# Substitutions in a nanobody against a Knr4/Smi1-like domain-containing protein

Target, a Knr4/Smi1-like domain-containing protein: MTVDLTLMFERLEHWLAAHAPRIHAELEAGASDADLDALEVATGHRLPAAYRALYGRHLYWGRTFPLDHVPLGHVLHEWLVWQQLEAEFQETQGHTSHPAGAITPQYINLGWIPFLKDWGGNSVGIDLAPGPGGVSGQVITFGRDERDKYVLASSLEDFLQEYLRRLEAGRVTSSLSGDPPGQAEHLALHDASGEPVDTYRTLADLFPGFGASPRR

Starting nanobody, numbered sequentially rather than by an antibody scheme: EVQLVESGGGLVQPGGSLRLSCAASGRTNSIDIMAWYRQAPGKGRELVAGISYSFVNKYADSVKGRFTISRDNAKNTLYLQMNSLRPEDTAVYYCAANDVGSFYGDIDSEDFYDYWGQGTLVTVSS

Predicted complex (target, then binder):
């Protein structure tokens, strides 16, 4: 099944314009193909068409997603840091995959390419080097504190489609905060009971991509 | 290499306003946190306000409600709108920035920031 990414991005932008106009105003121009090609060359990985399309639409989506979007320039910089650390800090002990076998159970994997991040050194990204039970391009949790890693979706297309479905179903609340007051918008995703949650720790419980969650 | 250049300082009367700018140039694509620091005569350097690439911000208590930090990511430029200026705001104001991937420091610590400007003088005097 081919997902119409252009239509999906138009729906997302439309929702932002109507419900989160400050976030909509923060969207940046798209990255060039040359910038994306440079990321492929530097990482040694071919980027999935959806990943290229996401950054080709806007190199920075602001606070559009459940976590902060990683601007394209930050993606490469962070990848290079992890590359330098791999030889000294790689470990497999105590790292798990959910579901089992889908994600290689290790601390650092240079096939993990982020697109969302939290404040604590943890990310959501695409997995270009999955375990035997996984799918290349699957969307996963990983990072400094993510010893137990979760598949959130089988592809970036599926992740975006599910998120957009929740936005359009009213399962996300926009609110104003910041300093000065009322200047910053942020989005809070709702749980199954309809309560707003805004922590990365519950993301695996909210997205389809694996069955009953062992998280918590 | 990143270069930070401040502008907009000057002499102003109490109750007046100034707008500071800081232009970043060079390898700016990895800059995440930008901040204004100030150093009054005979005192240490202190945070005035900081802002992330995603526009999360923090202000020193002494300037809340009077100063507004902002940034333009496309132009790699940081701003500080200073209103209701007081004599105690007299200081050299410095632009500071941090690269993505820094493991050390926090937004309140000078050691957190990798790059610094030369400073711009703000004098509030009657």
């Amino acid at each position: 099944m081919t997902v119409d990414l252009t239509l999906m991005f138009e729906r997302l932008e439309h929702w932002l314009a109507a419900h989160a106009p400050r976030i909509h105003a923060e969207l940046e121009a798209g990255a060039s193909d040359a910038d994306l090609d440079a990321l492929e060359v530097a990482t040694g990985h071919r980027l999935p068409a959806a990943y290229r399309a996401l950054y080709g639409r806007h190199l920075y989506w602001g606070r559009t997603f459940p976590l902060d979007h990683v601007p394209l320039g930050h993606v490469l910089h962070e990848w290079l840091v992890w590359q330098q650390l791999e030889a000294e800090f790689q470990e497999t002990q105590g790292h798990t995959s959910h579901p089992a076998g889908a994600i290689t159970p290790q601390y650092i994997n240079l096939g993990w390419i982020p697109f969302l991040k939290d404040w604590g050194g943890n990310s959501v990204g695409i997995d270009l080097a999955p375990g035997p039970g996984g799918v290349s391009g699957q969307v996963i949790t990983f990072g400094r504190d993510e010893r137990d890693k979760y598949v959130l979706a089988s592809s970036l297309e599926d992740f975006l489609q599910e998120y957009l479905r929740r936005l359009e179903a009213g399962r996300v609340t926009s609110s104003l905060s910041g300093d000065p007051p009322g200047q910053a918008e942020h989005l809070a995703l709702h749980d199954a009971s309809g309560e707003p949650v805004d922590t990365y720790r519950t993301l695996a419980d909210l997205f389809p991509g694996f069955g009953a969650s062992p998280r918590r | 290499e990143v270069q930070l250049v401040e502008s907009g300082g000057g002499l102003v009367q109490p109750g007046g306003s100034l707008r500071l700018s800081c232009a970043a140039s060079g390898r700016t694509n990895s800059i995440d946190i930008m901040a204004w620091y100030r150093q009054a005569p005979g005192k240490g350097r202190e945070l005035v306000a900081g802002i992330s690439y995603s526009f999360v911000n923090k202000y020193a208590d002494s300037v809340k409600g009077r100063f507004t930090i902002s940034r333009d990511n496309a132009k790699n430029t940081l701003y500080l709108q200073m209103n209701s200026l007081r004599p105690e705001d007299t200081a050299v104001y410095y632009c500071a920035a941090n690269d993505v991937g820094s493991f050390y420091g926090d937004i309140d610590s000078e050691d957190f920031y990798d790059y610094w400007g030369q400073g711009t003088l703000v004098t509030v005097s009657s």

Every structure and binding outcome described here is computed, not measured.

Trial 1. What do F55Q and N57E do in the binder's CDR2, where Phe55 rests against target Glu26 and Asn57 hydrogen-bonds to the backbone of target Asp179? Prediction: Computed binding goes down, and the variant cannot be placed reliably on the target. A glutamate beside Asp179 may be repelled, although the effects of the two substitutions cannot be separated. The starting design remains the parent.

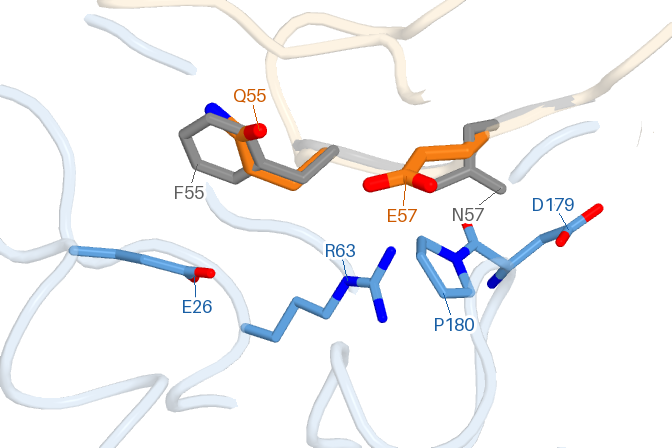
F55Q and N57E overlaid on the parent's pose near target Glu26 and Asp179, with old side chains gray, new ones orange and target residues blue. Throughout, dashed lines are the polar contacts of just the one model drawn; the text goes by what most predictions agree on, which may be fewer bonds.

Trial 2. Binder Ile31, in CDR1, hydrogen-bonds through its backbone to target His74. Binder Tyr53, in CDR2, lies against target Glu28, Tyr60, Pro71 and His74 and hydrogen-bonds to Glu28. What follows from I31V with Y53W? Prediction: The pair is predicted to destabilize the complex, and no dependable arrangement emerges. Valine keeps the same backbone groups, so the likelier cause is tryptophan, which is bulkier than tyrosine and lacks its hydroxyl.

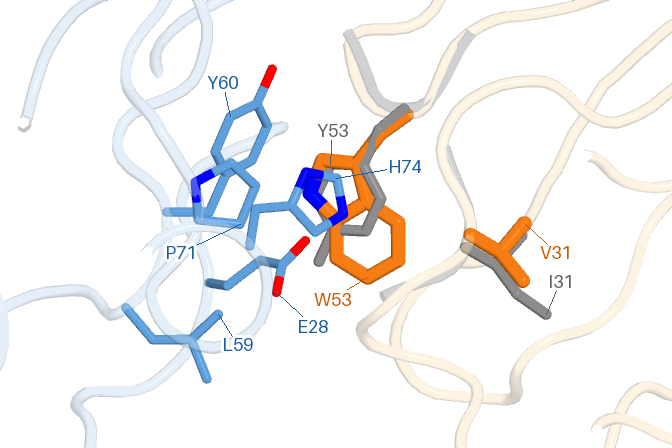
I31V and Y53W overlaid on the parent's pose, with target Glu28, Tyr60, Pro71 and His74.

Trial 3. How do S30D and Y59N fare, given that CDR1 Ser30 touches target His77 and CDR2 Tyr59 touches target Asp179? Prediction: Predicted affinity falls, leaving the new contacts uncertain. Asparagine cannot offer the broad surface of a tyrosine ring, and an added negative charge may suit this acidic target poorly.

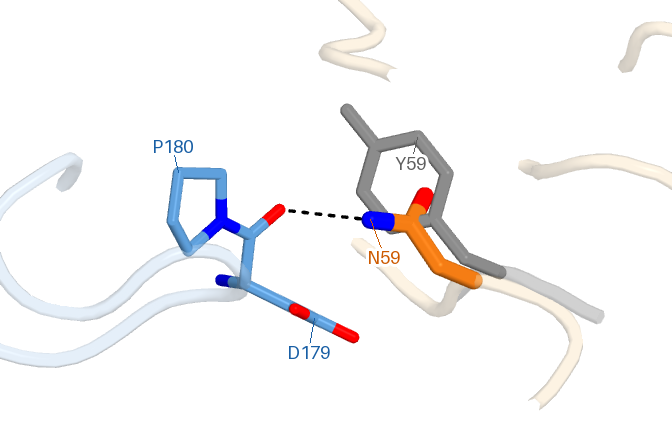
Y59N beside target Asp179 and Pro180.

Trial 4. In CDR2, Ser52 grazes target Trp119, while Tyr53 occupies the target patch around Glu28 and Tyr60. What happens with S52L and Y53R? Prediction: Predicted binding is weaker, with no trustworthy docking geometry. Arginine could in principle pair with Glu28, but its flexible chain probably replaces the ring's packing poorly. Leucine may also crowd its neighbours.

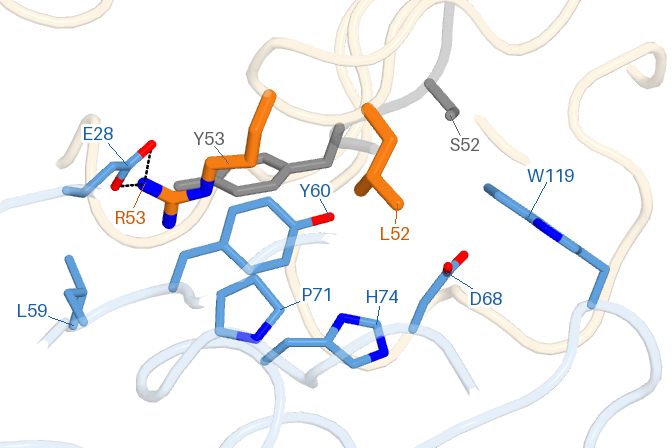
S52L and Y53R with target Glu28, Tyr60, His74 and Trp119.

Trial 5. What if V56W and N57H put rings into CDR2, where Val56 leans on target Trp119 and Asn57 bonds to the backbone of target Asp179? Prediction: The change is predicted to be damaging. The binder's position is unresolved, so contacts offer no explanation, though tryptophan may be too large for the space valine fills.

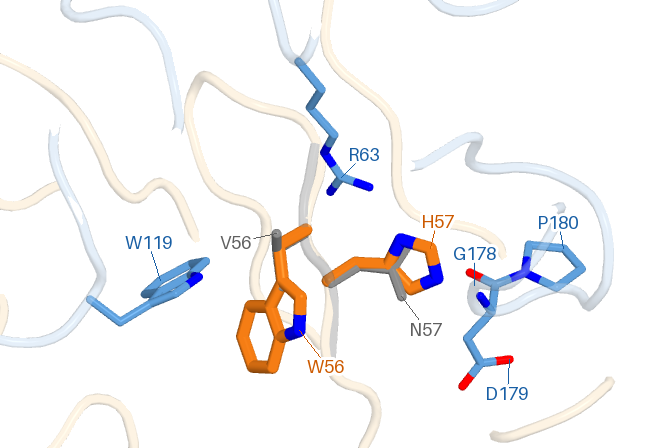
V56W and N57H overlaid on the parent's pose, near target Arg63, Trp119 and Asp179.

Trial 6. CDR1 Asn29 only brushes target Gly73 and His74, and CDR3 Ser102 has no consistent partner. Do N29S and S102A matter? Prediction: Predicted affinity rises sharply, and this variant becomes the parent. Ser29 makes the same faint contacts, and Ala102 still has no regular partner. Elsewhere, binder Phe103 gains contact with target Arg144, while binder Asp32 loses its salt bridge to target Lys117. These shifts do not readily explain so large a gain.

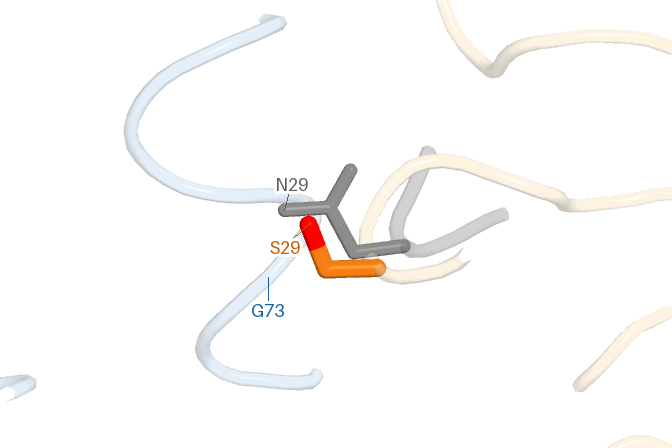
N29S next to target Gly73.

Trial 7. What comes of Y53L and Y59W, when binder Tyr53 bonds to target Glu28 and binder Tyr59 lies against target Asp179 and Pro180? Prediction: Computed binding goes down steeply, and the complex has no well-defined structure. Leucine is hydrophobic but has neither the flat ring nor the hydroxyl that position 53 seems to use. The larger Trp59 may add to the loss.

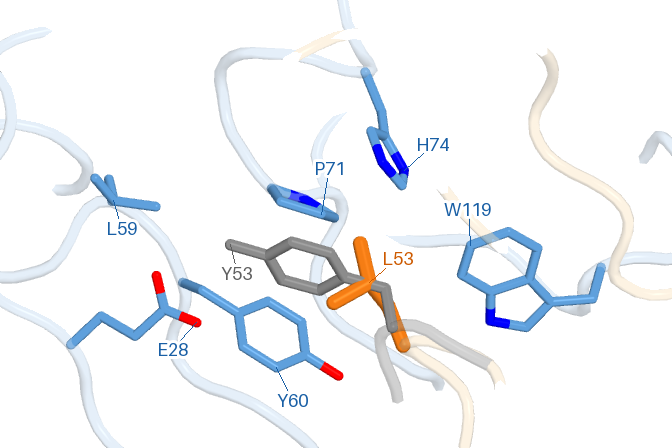
Y53L overlaid on the parent's pose, among target Glu28, Tyr60, Pro71 and His74.

Trial 8. In CDR3, Val100 nestles against target His74, His77 and Glu78, with a backbone hydrogen bond to His77, and Tyr104 meets target Trp119. What is the effect of V100P and Y104F? Prediction: They are predicted to destabilize the complex greatly, and no reliable contacts can be read. Proline restricts the backbone and may reshape the loop, although the missing hydroxyl at position 104 could also matter.

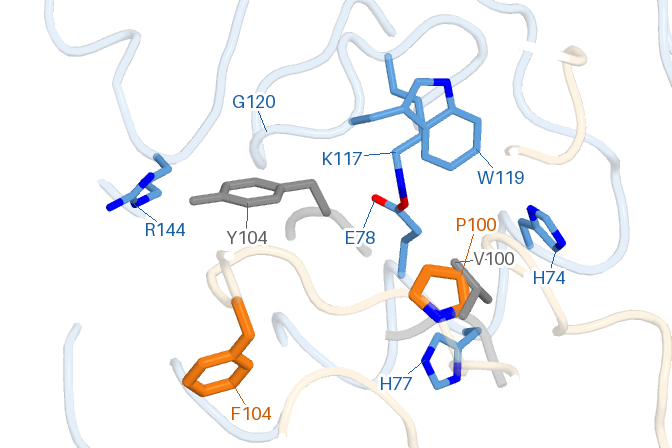
V100P and Y104F with target His74, His77, Glu78 and Trp119.

Trial 9. How does S30A combine with Y53R, replacing the binder serine that touches target His77 and the tyrosine that bonds to target Glu28? Prediction: Predicted binding is much weaker, and the binder's placement is doubtful. Arg53 has now lost with two different companions, which suggests, without proving, that removing the tyrosine is responsible.

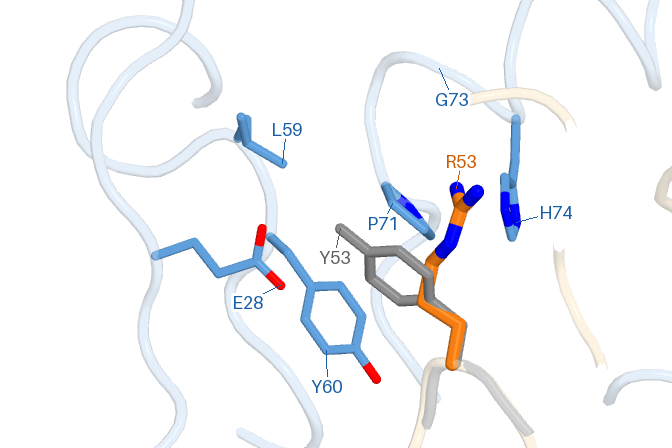
Y53R overlaid on the parent's pose, facing target Glu28, Tyr60, Pro71 and His74.

Trial 10. CDR1 Asp32 contacts target His74 and Trp119, and CDR3 Val100 sits on the target helix bearing His74, His77 and Glu78. Where do D32P and V100I lead? Prediction: Predicted affinity falls a long way, with no convincing bound arrangement. Proline may distort CDR1, or isoleucine's extra carbon may fit poorly against the helix.

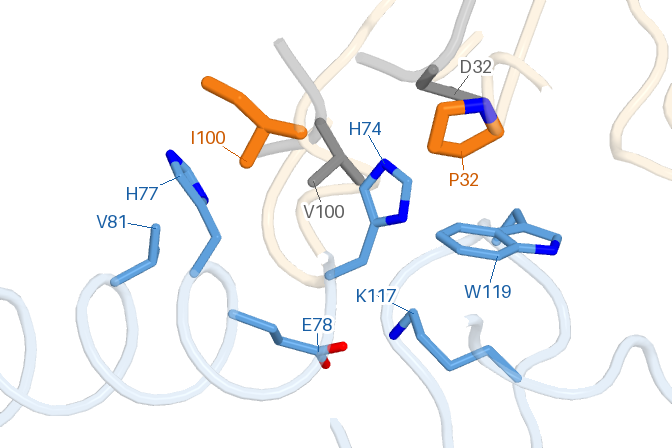
D32P and V100I near target His74, His77, Glu78 and Trp119.

Trial 11. What about S29A and F55R, where binder Ser29 skims target Gly73 and His74 and binder Phe55 rests on target Glu26? Prediction: The pair is predicted to be advantageous and is carried forward in the new parent. Ala29 keeps the light contacts, Arg55 only just reaches target Glu26 and Arg63, and binder Tyr59 loses its contact with target Asp179. Arginine may suit the vicinity of acidic Glu26 better than a hydrophobic ring does, but no salt bridge appears to support this.

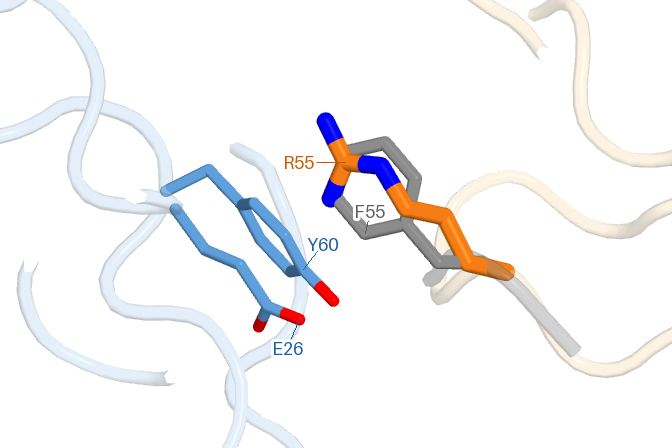
F55R beside target Glu26 and Tyr60.

Trial 12. Binder Val56 touches target Trp119, and binder Val100 touches target His74, His77 and Glu78. How does the complex respond to V56R and V100P? Prediction: Computed binding goes down markedly. Arg56 forms a salt bridge with target Asp68 but also comes close to target Arg63. Pro100 keeps both histidine contacts and the backbone hydrogen bond, yet loses Glu78. Binder Asp32 regains its salt bridge to target Lys117, and binder Ser54 meets Asp68. Repulsion between the arginines and lost valine packing plausibly outweigh these gains.

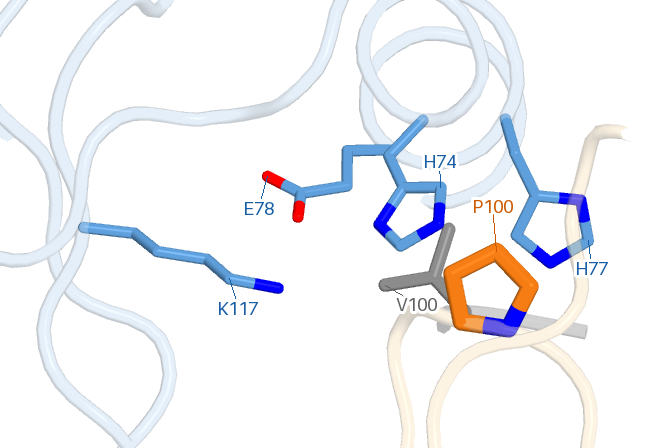
V100P with target His74, His77, Glu78 and Lys117.

Trial 13. What results from A29Y and Y53H, with binder Ala29 at the fringe of target Gly73 and His74, and binder Tyr53 bonded to target Glu28? Prediction: The substitutions are predicted to be very damaging, and the interface cannot be modelled with confidence. Histidine is aromatic but may be too short to reproduce tyrosine's hydrogen bond. A bulky residue at position 29 could also interfere.

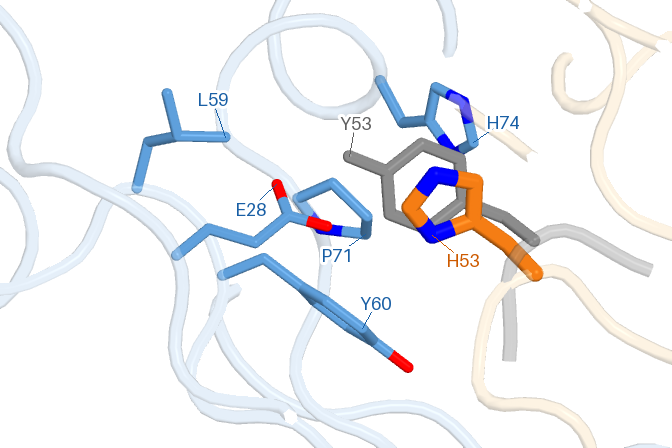
Y53H among target Glu28, Tyr60, Pro71 and His74.

Trial 14. What if A29Q and V100Y enlarge both the binder alanine near target Gly73 and His74 and the valine on target His74, His77 and Glu78? Prediction: Predicted binding is far weaker. Gln29 stays peripheral. Tyr100 contacts His74, Glu78 and target Lys117 and hydrogen-bonds to the lysine. It keeps the backbone bond to His77 but no longer packs against that residue, and binder Ala102 loses a contact that the parent makes with target Trp82. The large ring may displace CDR3, costing more than the new bond supplies.

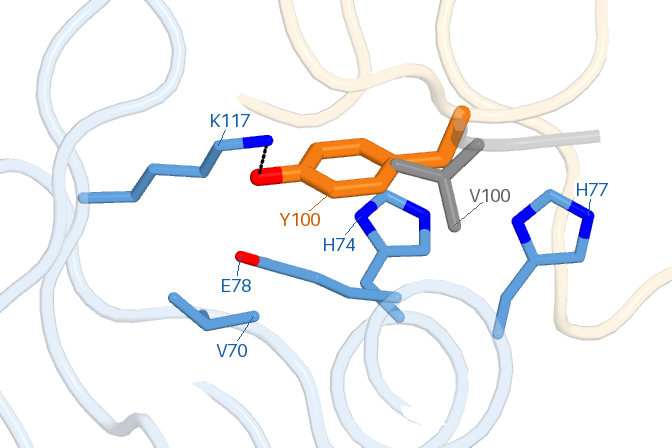
V100Y beside target His74, His77, Glu78 and Lys117.

Trial 15. In the parent's CDR3, Ala102 lies against target Val81 and Trp82, and Tyr104 against target Trp119. What do A102V and Y104M bring? Prediction: They are predicted to stabilize the complex, and the variant becomes the parent. Both positions keep their packing and add backbone-to-backbone hydrogen bonds, Val102 with target Gly121 and Met104 with Trp119. Binder Asp32 and Val100 also gain contact with Trp119, and the backbone of binder Gly101 bonds to target Lys117. Together, a fuller hydrophobic side chain and a more flexible one probably let the loop settle closer.

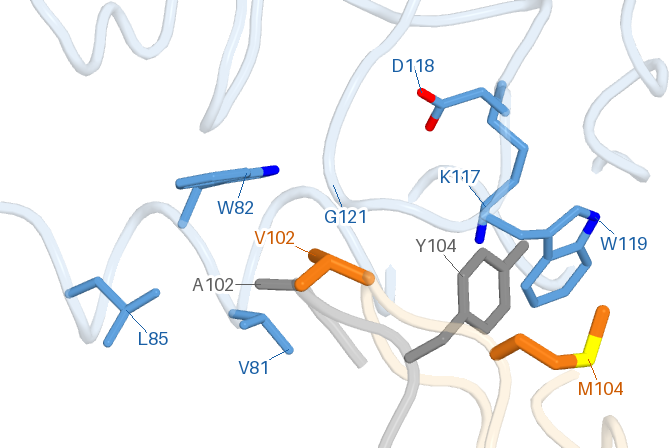
A102V and Y104M with target Val81, Trp82, Trp119 and Gly121.

Trial 16. Binder Asn57 now makes only glancing contact with target Asp179 and Pro180, while binder Val102 engages target Val81, Trp82 and Gly121. How do N57T and V102S compare? Prediction: Predicted affinity falls. Thr57 hydrogen-bonds to the Asp179 backbone, but Ser102 holds no lasting contact. The links from binder Asp32 and Val100 to target Trp119 disappear, as does the bond from binder Gly101 to target Lys117. A small polar serine seems unable to anchor the loop on this hydrophobic patch.

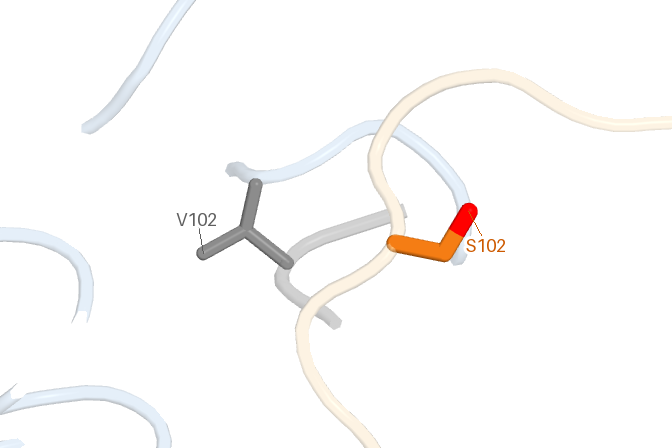
V102S, with the parent overlaid on the variant's pose.

Trial 17. What happens when A29R and S30R enter CDR1, where Ala29 brushes target Gly73 and His74 and Ser30 touches target His77? Prediction: Computed binding goes down heavily, and no credible bound structure is found. Although the target is acidic overall, two adjacent arginines may crowd this stretch of helix or repel each other.

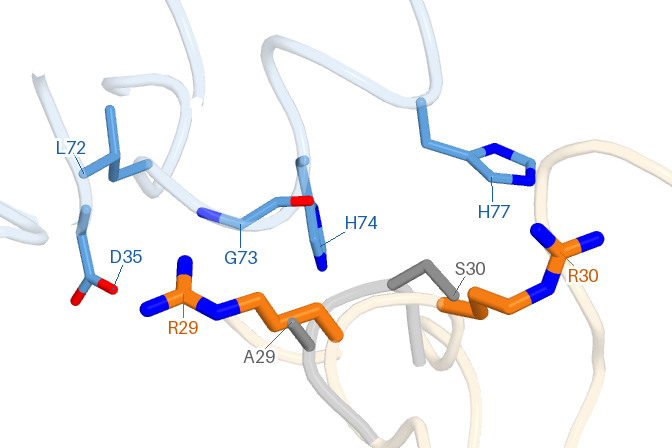
A29R and S30R overlaid on the parent's pose, near target Gly73, His74 and His77.

The best design is that of trial 15, with predicted binding far stronger than at the start and a confidently modelled interface. It accumulates the substitutions of trials 6, 11 and 15, which amount to N29A, F55R, S102V and Y104M.

Final nanobody: EVQLVESGGGLVQPGGSLRLSCAASGRTASIDIMAWYRQAPGKGRELVAGISYSRVNKYADSVKGRFTISRDNAKNTLYLQMNSLRPEDTAVYYCAANDVGVFMGDIDSEDFYDYWGQGTLVTVSS

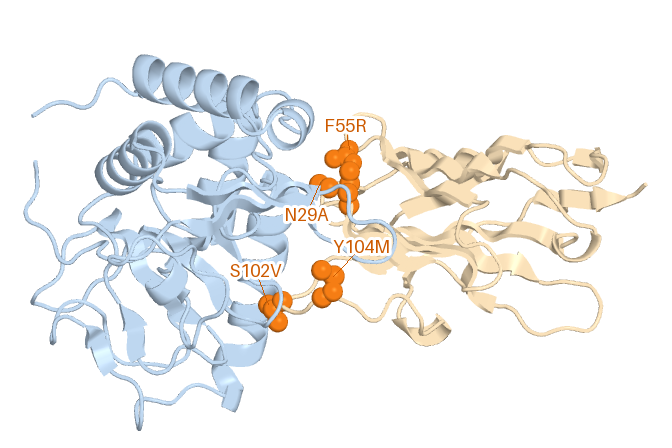
The whole final complex, with the target pale blue, the binder pale orange and side chains that differ from the start as orange spheres.

What does this target want from a binder? Substitutions always came in pairs, so preferences at single positions are inferences. In CDR2, the predictions favor tyrosine at position 53, which both hydrogen-bonds to target Glu28 and fits against target Tyr60, Pro71 and His74. Every variant with tryptophan, arginine, leucine or histidine there lost ground. Hydrogen bonds from binder Asn73 to Glu28, and from the backbones of binder Ile31 and Ser54 to target His74 and Arg63 respectively, complete this side of the interface.

In CDR3, the predictions favor moderately sized hydrophobic residues: Val100 against target His74, His77 and Trp119, Val102 against target Val81 and Trp82, and Met104 against Trp119. The loop's backbone supplies hydrogen bonds, while binder Phe103 lies on target Gly120, Gly121 and Arg144. Elsewhere in the binder, they favor small residues at positions 29 and 30, accept arginine at 55, and favor keeping Val56, Asn57 and Tyr59. They disfavor proline at 32 or 100, larger side chains at 56 or 100, and serine at 102. A new salt bridge or hydrogen bond did not raise predicted affinity in the variants that gave up CDR3 packing.